# Reshaping a minibinder for a bacterial plasmid stabilization protein

The target was a bacterial plasmid stabilization system protein, possibly a single domain of it. Its binding site combined a short helix, neighbouring strands and the surrounding loops.

Target sequence: MKPLAWRPQARIDRQKEVRHYRDHAGPSVAQRLVDASWKALEQVRRDPAIGSPRIGELIEIPGLRSWRVAAFPLIWFYFERADCIDVVRLLGERQDILSIFGEEGGVT

Starting minibinder, 71 residues: MSREEIIALLIERGGYTEEEVERILSKFPSLEEFIDEIFGGNEEQVKVLIELIRSLREAAKNDGDVPEYEQ

Predicted complex (target, then binder):
């Protein structure tokens, strides 16, 4: 299996989502998010082709794949590289594919 | 938001060429469908979301950038 390689923004994305869920749903839910986010990446490591190429095809970003975090409206975005799984972003699904950067972006 | 504004944002902030934008938009039956599919209907966040798309495009092109590995 290829190792995970984390872009700095992917780490920041997850930190923001963990903080968001901790603040709005409590520490137990935030921990479940952390665990589910890792489980999703392990699935990608076992089979990198499992992630959908749809968004990459629609907006013409070759090689971009997406894989959902179970039980949360969050999607990992990644590329399979020759020597790693390049983890680029963790983004919200429910409001749009790229919603709200992990903050209260749509709330005022 | 007008079609011209979205095209300009995709070029200026998304880093797309005009040809790429025309090709992308042609995949959708309407501008509304493009906004719904790609931006979830959230026109107020389009600028921010296009910047996000740019970061994904740069990541695709920068496969030699080596982030931190985890096993």
């Amino acid at each position: 299996m290829k190792p995970l390689a984390w872009r700095p923004q992917a780490r920041i994305d997850r930190q923001k989502e963990v903080r968001h869920y901790r603040d709005h749903a409590g520490p137990s839910v935030a921990q479940r998010l952390v665990d589910a986010s890792w489980k999703a990446l392990e699935q990608v490591r076992r089979d990198p082709a499992i992630g959908s190429p749809r968004i990459g095809e629609l907006i013409e970003i070759p090689g971009l794949r997406s894989w959902r975090v179970a039980a949360f409206p969050l999607i990992w975005f990644y590329f399979e590289r020759a020597d790693c799984i390049d983890v680029v972003r963790l983004l919200g699904e429910r409001q749009d594919i790229l919603s709200i950067f992990g903050e209260e972006g749509g709330v005022t | 938001m007008s079609r011209e504004e979205i095209i300009a944002l995709l070029i200026e902030r998304g880093g797309y060429t005009e040809e790429e934008v025309e090709r992308i938009l042609s995949k959708f039956p309407s501008l509304e469908e493009f906004i719904d599919e790609i931006f979830g209907g959230n026109e107020e966040q389009v600028k921010v979301l296009i910047e996000l798309i740019r970061s994904l495009r740069e990541a695709a092109k920068n496969d030699g950038d080596v982030p931190e590995y985890e096993q």

The target's helix offered hydrophobic Leu58 and Ile59, flanked by charged Arg54 and Glu60, while its strands presented Phe77, Phe79, Val88, Arg89 and Leu91. The starting binder met these surfaces mainly with its helices and laid its tail along the target's first strand. No binder here was made or tested; structures and outcomes alike were computed.

## 1. Binder positions 24 and 56

With isoleucine 24 changed to lysine and leucine 56 to tryptophan, the binder likely ranked far below the starting design. No reliable pose emerged. Binder Ile24 had rested against target Ile59 and Glu60, and Leu56 against target Leu64 and Arg89. Either the new charge or the added bulk may have spoiled that fit.

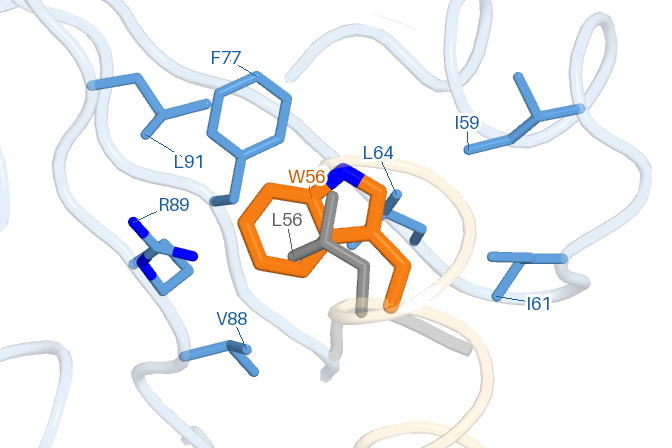
Leucine 56 to tryptophan near target Leu64 and Arg89, with the old side chain gray, the new one orange and target residues blue. Here and below, any dashes link polar atoms that lie close in one sampled model; the text follows the consensus of the predictions, so the two can differ.

## 2. Binder positions 45, 53, 59 and 60

Glutamine 45 was changed to arginine, isoleucine 53 to leucine, alanine 59 to arginine and alanine 60 to phenylalanine; the binder was now predicted to bind less readily. Its Arg59 paired with target Glu93 but gave up backbone hydrogen bonds to Arg7 and Arg81. Binder position 60 left target Phe79 for the patch around Leu64, and the pose shifted, perhaps to accommodate the ring.

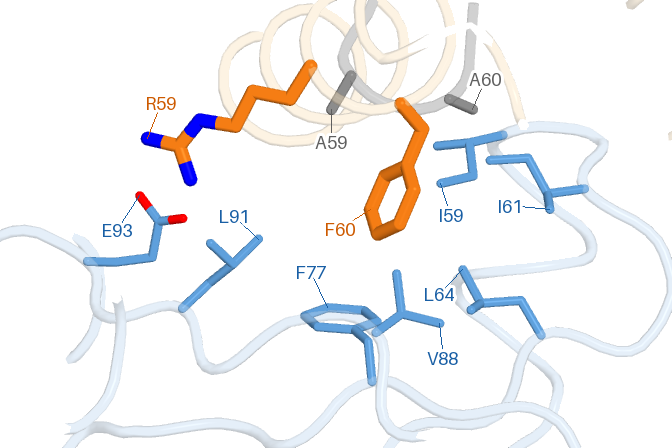
Alanine 60 to phenylalanine and alanine 59 to arginine near target Leu64 and Glu93, with the old binder overlaid on the new pose.

## 3. Binder positions 55, 56 and 63

The variant changing serine 55 to glutamate, leucine 56 to methionine and aspartate 63 to glutamate, modelled with the target, seemed no different as a binder. Its Glu55 replaced a hydrogen bond to target Arg89 with a salt bridge, and Met56 reached target Ile61 and Phe77, but position 63 left target Arg81. Gains and losses may have cancelled, and the starting design stayed.

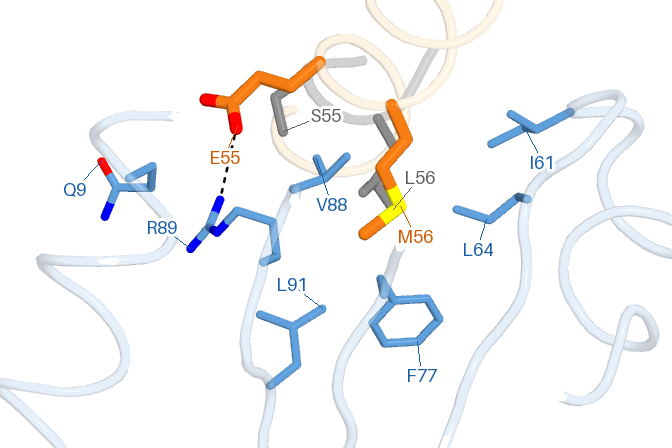
Leucine 56 to methionine and serine 55 to glutamate near target Phe77 and Arg89.

## 4. Binder positions 39, 52, 67 and 70

With phenylalanine 39 changed to leucine, leucine 52 to phenylalanine, proline 67 to leucine and glutamate 70 to serine, the binder likely ranked above the starting design. All four changes were carried forward.

Binder Phe52 extended beyond target Leu91 to Phe77 and Arg89, while Leu67 added target Asp86. Binder Ser70 kept a backbone hydrogen bond with target Leu4 but lost glutamate's links to Trp6 and Arg11. Position 39 had no lasting contact either way. Broader packing may have helped, though no change was isolated.

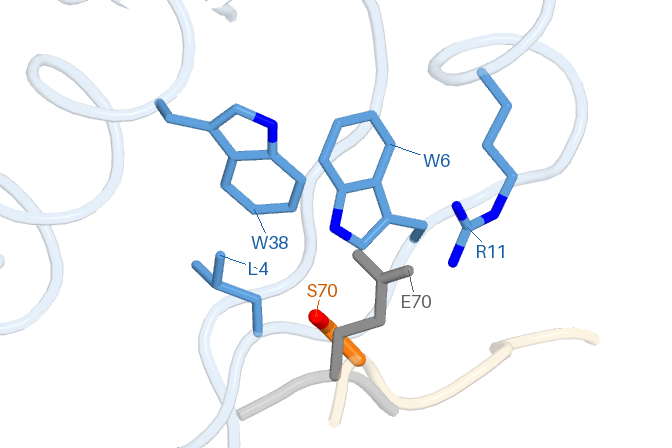
Glutamate 70 to serine near target Leu4, Trp6 and Arg11.

## 5. Binder positions 55 and 56

Serine 55 was changed to glutamate and leucine 56 to methionine; the binder was now expected to bind less readily than the best design so far. The salt bridge to target Arg89 formed again, but binder positions 52 and 56 no longer lay against that arginine. The charge pair may have come at the expense of packing.

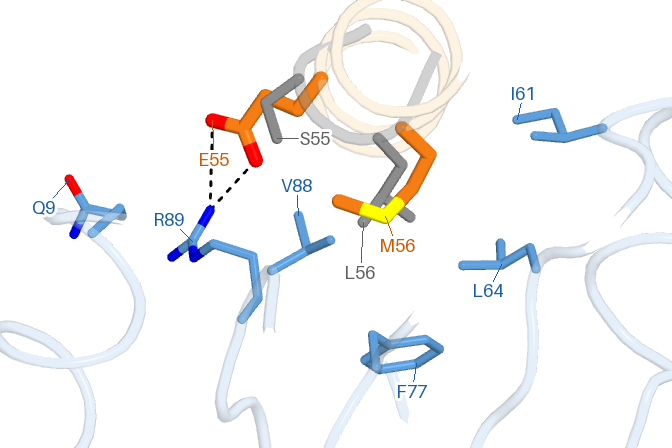
Leucine 56 to methionine and serine 55 to glutamate near target Val88 and Arg89.

## 6. Binder positions 47, 62 and 68

Modelled in the complex, the variant changing lysine 47 to phenylalanine, asparagine 62 to aspartate and glutamate 68 to tyrosine seemed to bind about as well, and was not kept. Binder Asp62 gained a salt bridge with target Arg7, possibly offsetting position 68's lost bonds to target Trp6 and Arg11. Binder Phe47 found no consistent partner.

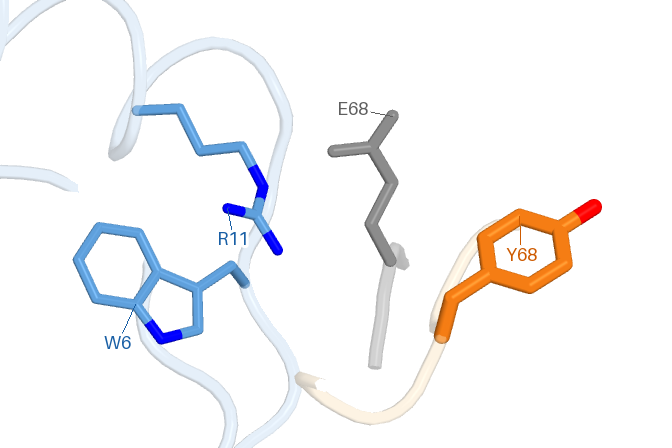
Glutamate 68 to tyrosine near target Trp6 and Arg11.

## 7. Binder positions 27 and 60

With lysine 27 and alanine 60 both changed to glutamine, the binder likely ranked far below the best design so far. Its Lys27 had hydrogen-bonded to the backbone of target Glu57, leaned on Leu58 and paired with Glu60; neutral glutamine only grazed Glu60. Binder Gln60 added target Ile61, but Glu37 and Ile38 of the binder lost their hold on the target's helix, suggesting that this whole side had loosened.

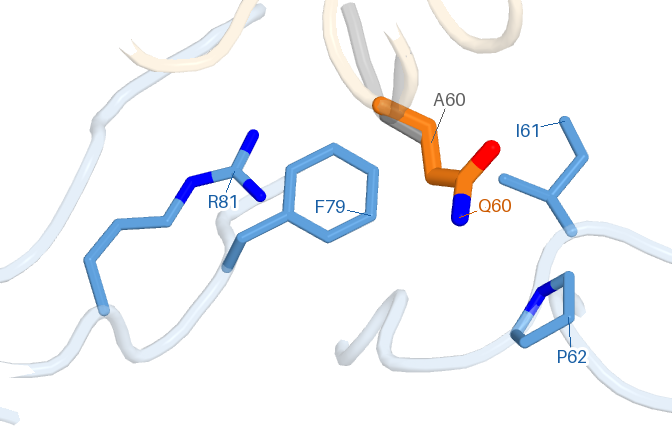
Alanine 60 to glutamine near target Ile61 and Phe79.

## 8. Binder positions 28 and 70

Phenylalanine 28 was changed to tyrosine and serine 70 to threonine; the binder was now predicted to bind less readily. Its Tyr28 still met target Leu58, and Thr70 gained target Trp6 and Trp38. Elsewhere, binder Lys27 slipped off target Leu58, and binder Leu56 off target Val88. These mixed contacts did not clearly explain the decline.

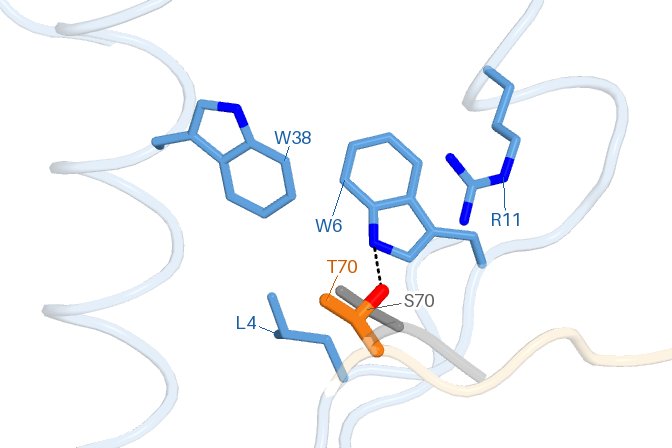
Serine 70 to threonine near target Leu4, Trp6 and Trp38.

## 9. Binder positions 16, 45, 51 and 70

The variant changing tyrosine 16 to glutamate, glutamine 45 to tyrosine, glutamate 51 to asparagine and serine 70 to isoleucine was, as modelled, a far weaker binder. It could not be placed with confidence. Binder Tyr16 had hydrogen-bonded to the backbone of target Ile59, and Ser70 to that of target Leu4. Positions 45 and 51 had made little contact, so they were less obvious suspects.

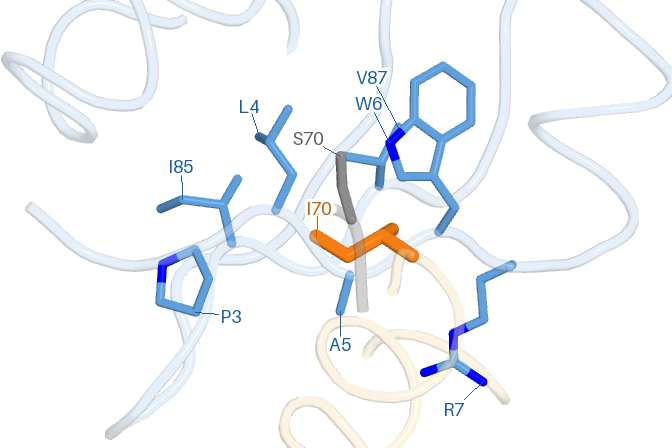
Serine 70 to isoleucine near target Leu4 and Trp6, with the variant overlaid on the earlier pose.

## 10. Binder positions 20, 52 and 63

With glutamate 20 changed to glutamine, phenylalanine 52 to alanine and aspartate 63 to glutamate, the binder likely ranked above the best design so far. All three changes were kept.

Binder Ala52 retained only target Leu91, and position 63 left target Arg81, while binder Lys27 gained a hydrogen bond to the backbone of target Leu58. Binder position 20 still only brushed target Glu60, although removing its negative charge might have eased repulsion. The contacts left the improvement largely unexplained.

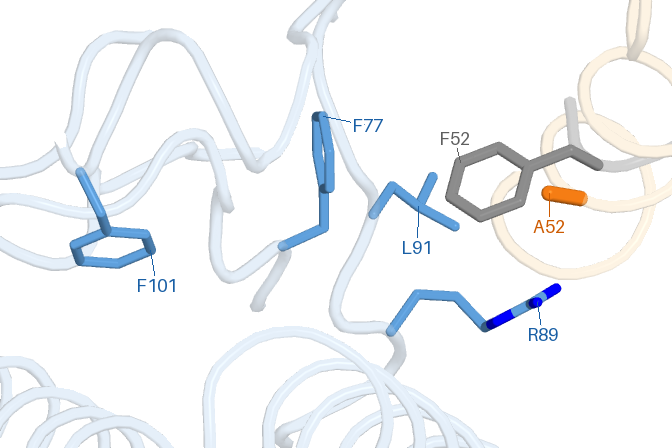
Phenylalanine 52 to alanine near target Phe77, Arg89 and Leu91.

## 11. Binder positions 23, 24, 41 and 56

Arginine 23 was changed to lysine, isoleucine 24 to leucine, and glycine 41 and leucine 56 to tryptophan; predicted binding was now far weaker. Binder Trp41 reached target Asp96, Ile97 and Ile100, and Trp56 spread across the hydrophobic patch. However, the pose moved, and binder positions 23 and 27 lost their salt bridges with target Glu60. The large rings may have gained contact by displacing the binder.

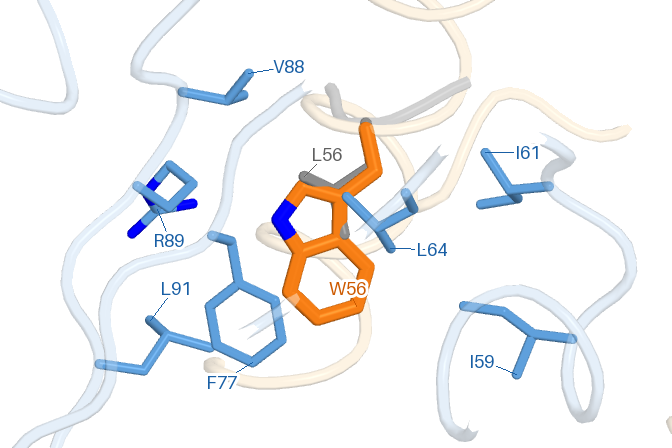
Leucine 56 to tryptophan near target Ile59, Leu64 and Phe77.

## 12. Binder positions 16, 46, 52 and 68

The variant changing tyrosine 16 to phenylalanine, valine 46 to lysine, alanine 52 to leucine and glutamate 68 to aspartate seemed a far weaker binder when modelled. Its placement was uncertain. Phenylalanine lacks the hydroxyl that let binder Tyr16 bond to target Ile59, which offered one explanation. Shortening binder Glu68 might also have disturbed its pairing with target Arg11.

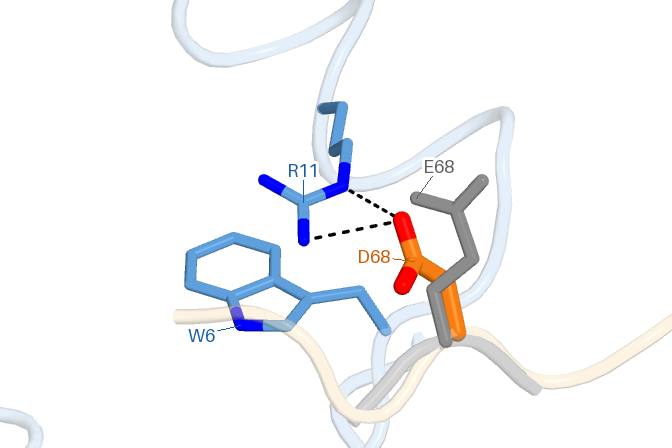
Glutamate 68 to aspartate near target Trp6 and Arg11.

## 13. Binder positions 27, 28, 38 and 57

With lysine 27 changed to glutamate, phenylalanine 28 to glutamine, isoleucine 38 to methionine and arginine 57 to valine, the binder likely ranked far below the best design so far. No dependable complex emerged. All the replaced residues had touched the target between Glu57 and Ile61, and reversing the charge at binder position 27 plausibly repelled target Glu60.

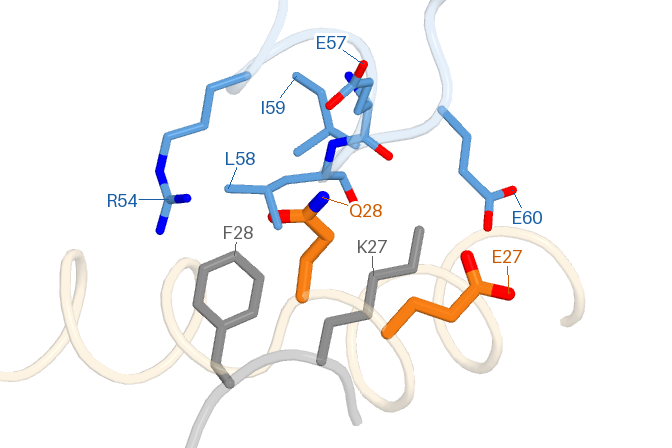
Lysine 27 to glutamate and phenylalanine 28 to glutamine near target Leu58 and Glu60, with the variant overlaid on the earlier pose.

## 14. Binder positions 52, 60, 67 and 70

Alanine 52 was changed to leucine, alanine 60 to phenylalanine, leucine 67 to proline and serine 70 to glutamine; the binder was now expected to bind far less readily. Its Leu52 added target Phe77 and Arg89, and Phe60 added target Ile61 and Pro62. Yet binder Glu37 lost target Arg54, and binder Ile38 lost target Leu58. Bulk at position 60 may again have disturbed the fit.

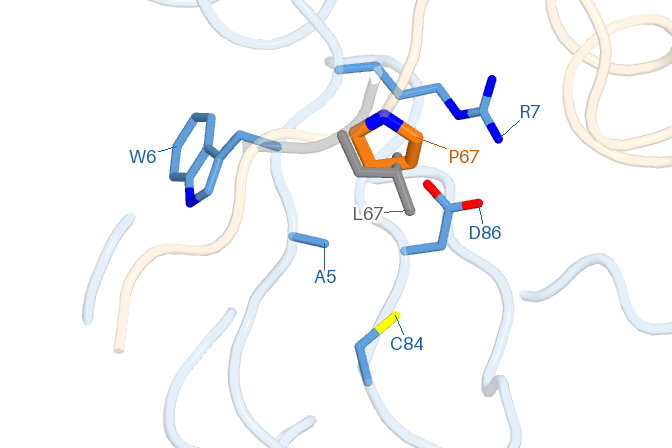
Leucine 67 to proline near target Ala5 and Arg7.

## 15. Binder positions 52, 67 and 70

Modelled with the target, the variant changing alanine 52 to phenylalanine, leucine 67 to proline and serine 70 to glutamate seemed a weaker binder. Its Phe52 regained target Phe77 and Arg89, Pro67 kept target Ala5 and Arg7, and Glu70 traded a hydrogen bond to target Trp6 for wider packing. The contacts gave no clear cause.

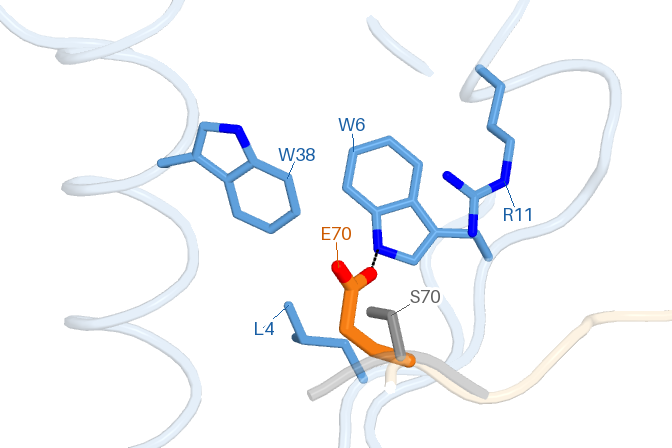
Serine 70 to glutamate near target Leu4, Trp6 and Trp38.

## 16. Binder positions 49 and 56

With leucine 49 changed to arginine and leucine 56 to methionine, the binder likely ranked above the best design so far. Both changes were carried forward.

Binder Leu49, in the fourth helix, had lacked a stable partner, whereas the longer arginine lay against target Leu91 and hydrogen-bonded to the backbone of Gly92. The binder's flexible Met56 kept target Leu64, Phe77, Val88 and Arg89 while adding Leu91. Methionine had brought no gain alongside Glu55, so either its value depended on its neighbours or Arg49 supplied the benefit.

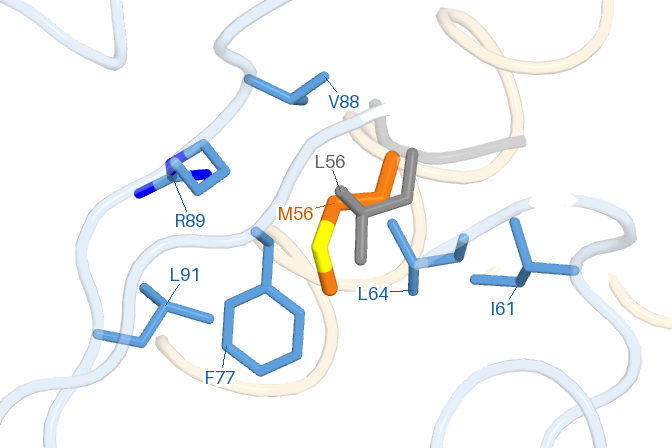
Leucine 56 to methionine near target Leu64, Phe77 and Leu91.

## 17. Binder positions 16, 49, 52 and 67

Tyrosine 16 was changed to glutamine, arginine 49 to glutamate, alanine 52 to serine and leucine 67 to phenylalanine; computed binding was now far weaker. The variant had no trustworthy pose. It had lost the side chains that bonded to the backbones of target Ile59 and Gly92, and polar serine may have suited target Leu91 poorly.

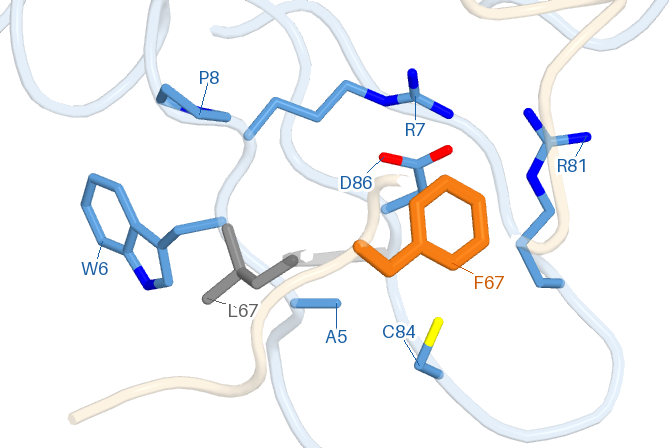
Leucine 67 to phenylalanine near target Ala5 and Arg7.

## 18. Binder positions 51 and 67

The variant changing glutamate 51 to aspartate and leucine 67 to isoleucine, as modelled, seemed no different as a binder and was not kept. Binder position 51 still only skimmed target Arg89, while position 67 moved from target Ala5 and Arg7 to Pro8. These conservative changes appeared to be tolerated together.

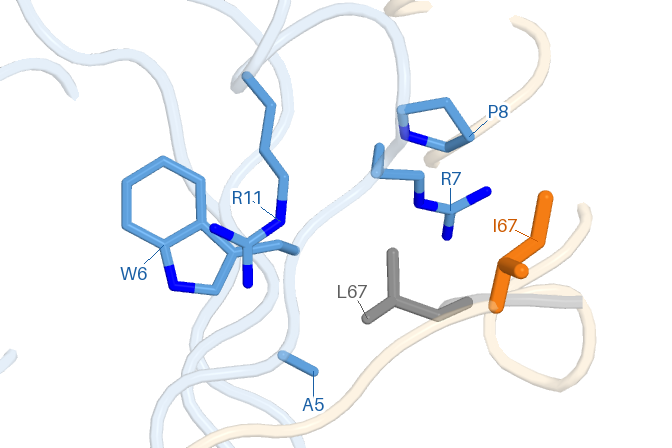
Leucine 67 to isoleucine near target Ala5, Arg7 and Pro8.

## 19. Binder positions 28, 36, 67 and 69

With phenylalanine 28 changed to tyrosine, aspartate 36 to glutamate, leucine 67 to tyrosine and tyrosine 69 to tryptophan, the binder likely ranked far below the best design so far. Its Tyr28 stayed on target Leu58, and position 36 lost a faint contact with target Arg94. Binder Tyr67 left target Arg7 and scarcely reached Ala5, while Trp69 settled near target Pro3 and Cys84. The larger rings may have rearranged the tail unfavorably.

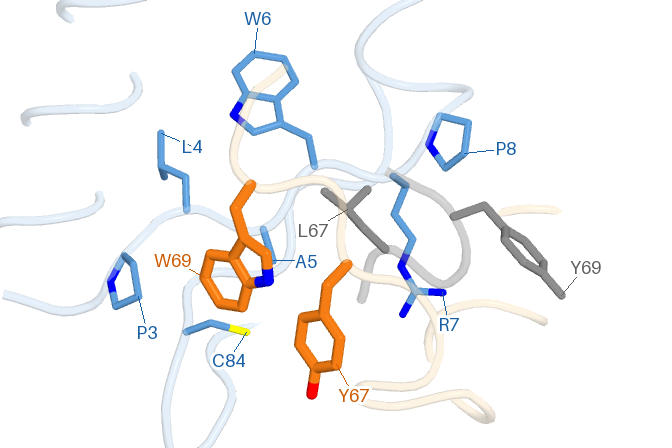
Leucine 67 to tyrosine and tyrosine 69 to tryptophan near target Pro3, Ala5 and Cys84.

## The final design and what the target wants

Variant 16 was the best overall, with a confidently modelled interface and predicted binding far better than the start. It carried glutamate 20 to glutamine, phenylalanine 39 to leucine, leucine 49 to arginine, leucine 52 to alanine, leucine 56 to methionine, aspartate 63 to glutamate, proline 67 to leucine and glutamate 70 to serine.

Final sequence: MSREEIIALLIERGGYTEEQVERILSKFPSLEEFIDEILGGNEEQVKVRIEAIRSMREAAKNEGDVLEYSQ

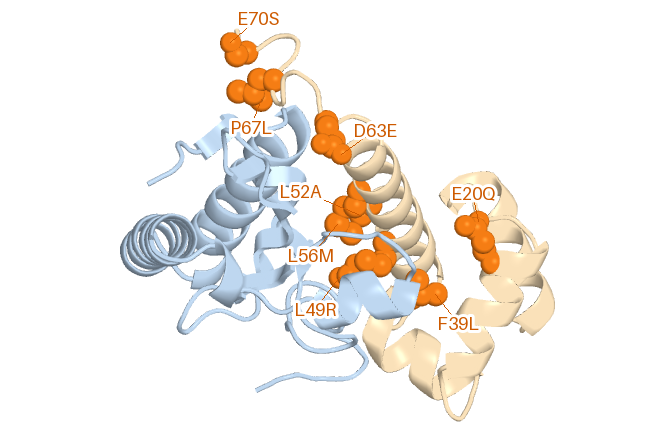
The final complex, with the target pale blue, the binder pale orange and side chains that differ from the start as orange spheres.

Because changes always came in groups, preferences at single positions remained inferences. Around the target's helix, the predictions favored hydrophobic binder residues (Ile24, Phe28, Ile38 and Ile53) over target Leu58 and Ile59. They also favored polar anchors around that patch: binder Tyr16 bonded to the target's backbone, positive Arg23 and Lys27 facing target Glu60, and negative Glu37 facing target Arg54.

Over the strands, the predictions favored a long hydrogen-bond donor at binder position 49, serine at 55, a flexible hydrophobic side chain at 56 and small alanines at 59 and 60. Alanine sufficed at 52, and leucine or isoleucine suited 67 in the tail. They disfavored variants that replaced binder Tyr16, Lys27 or Phe28, enlarged position 60, or put tryptophan at 56 or an aromatic ring at 67. Added bulk often touched more of the target while predicted binding fell, especially when the anchors on the target's helix were lost.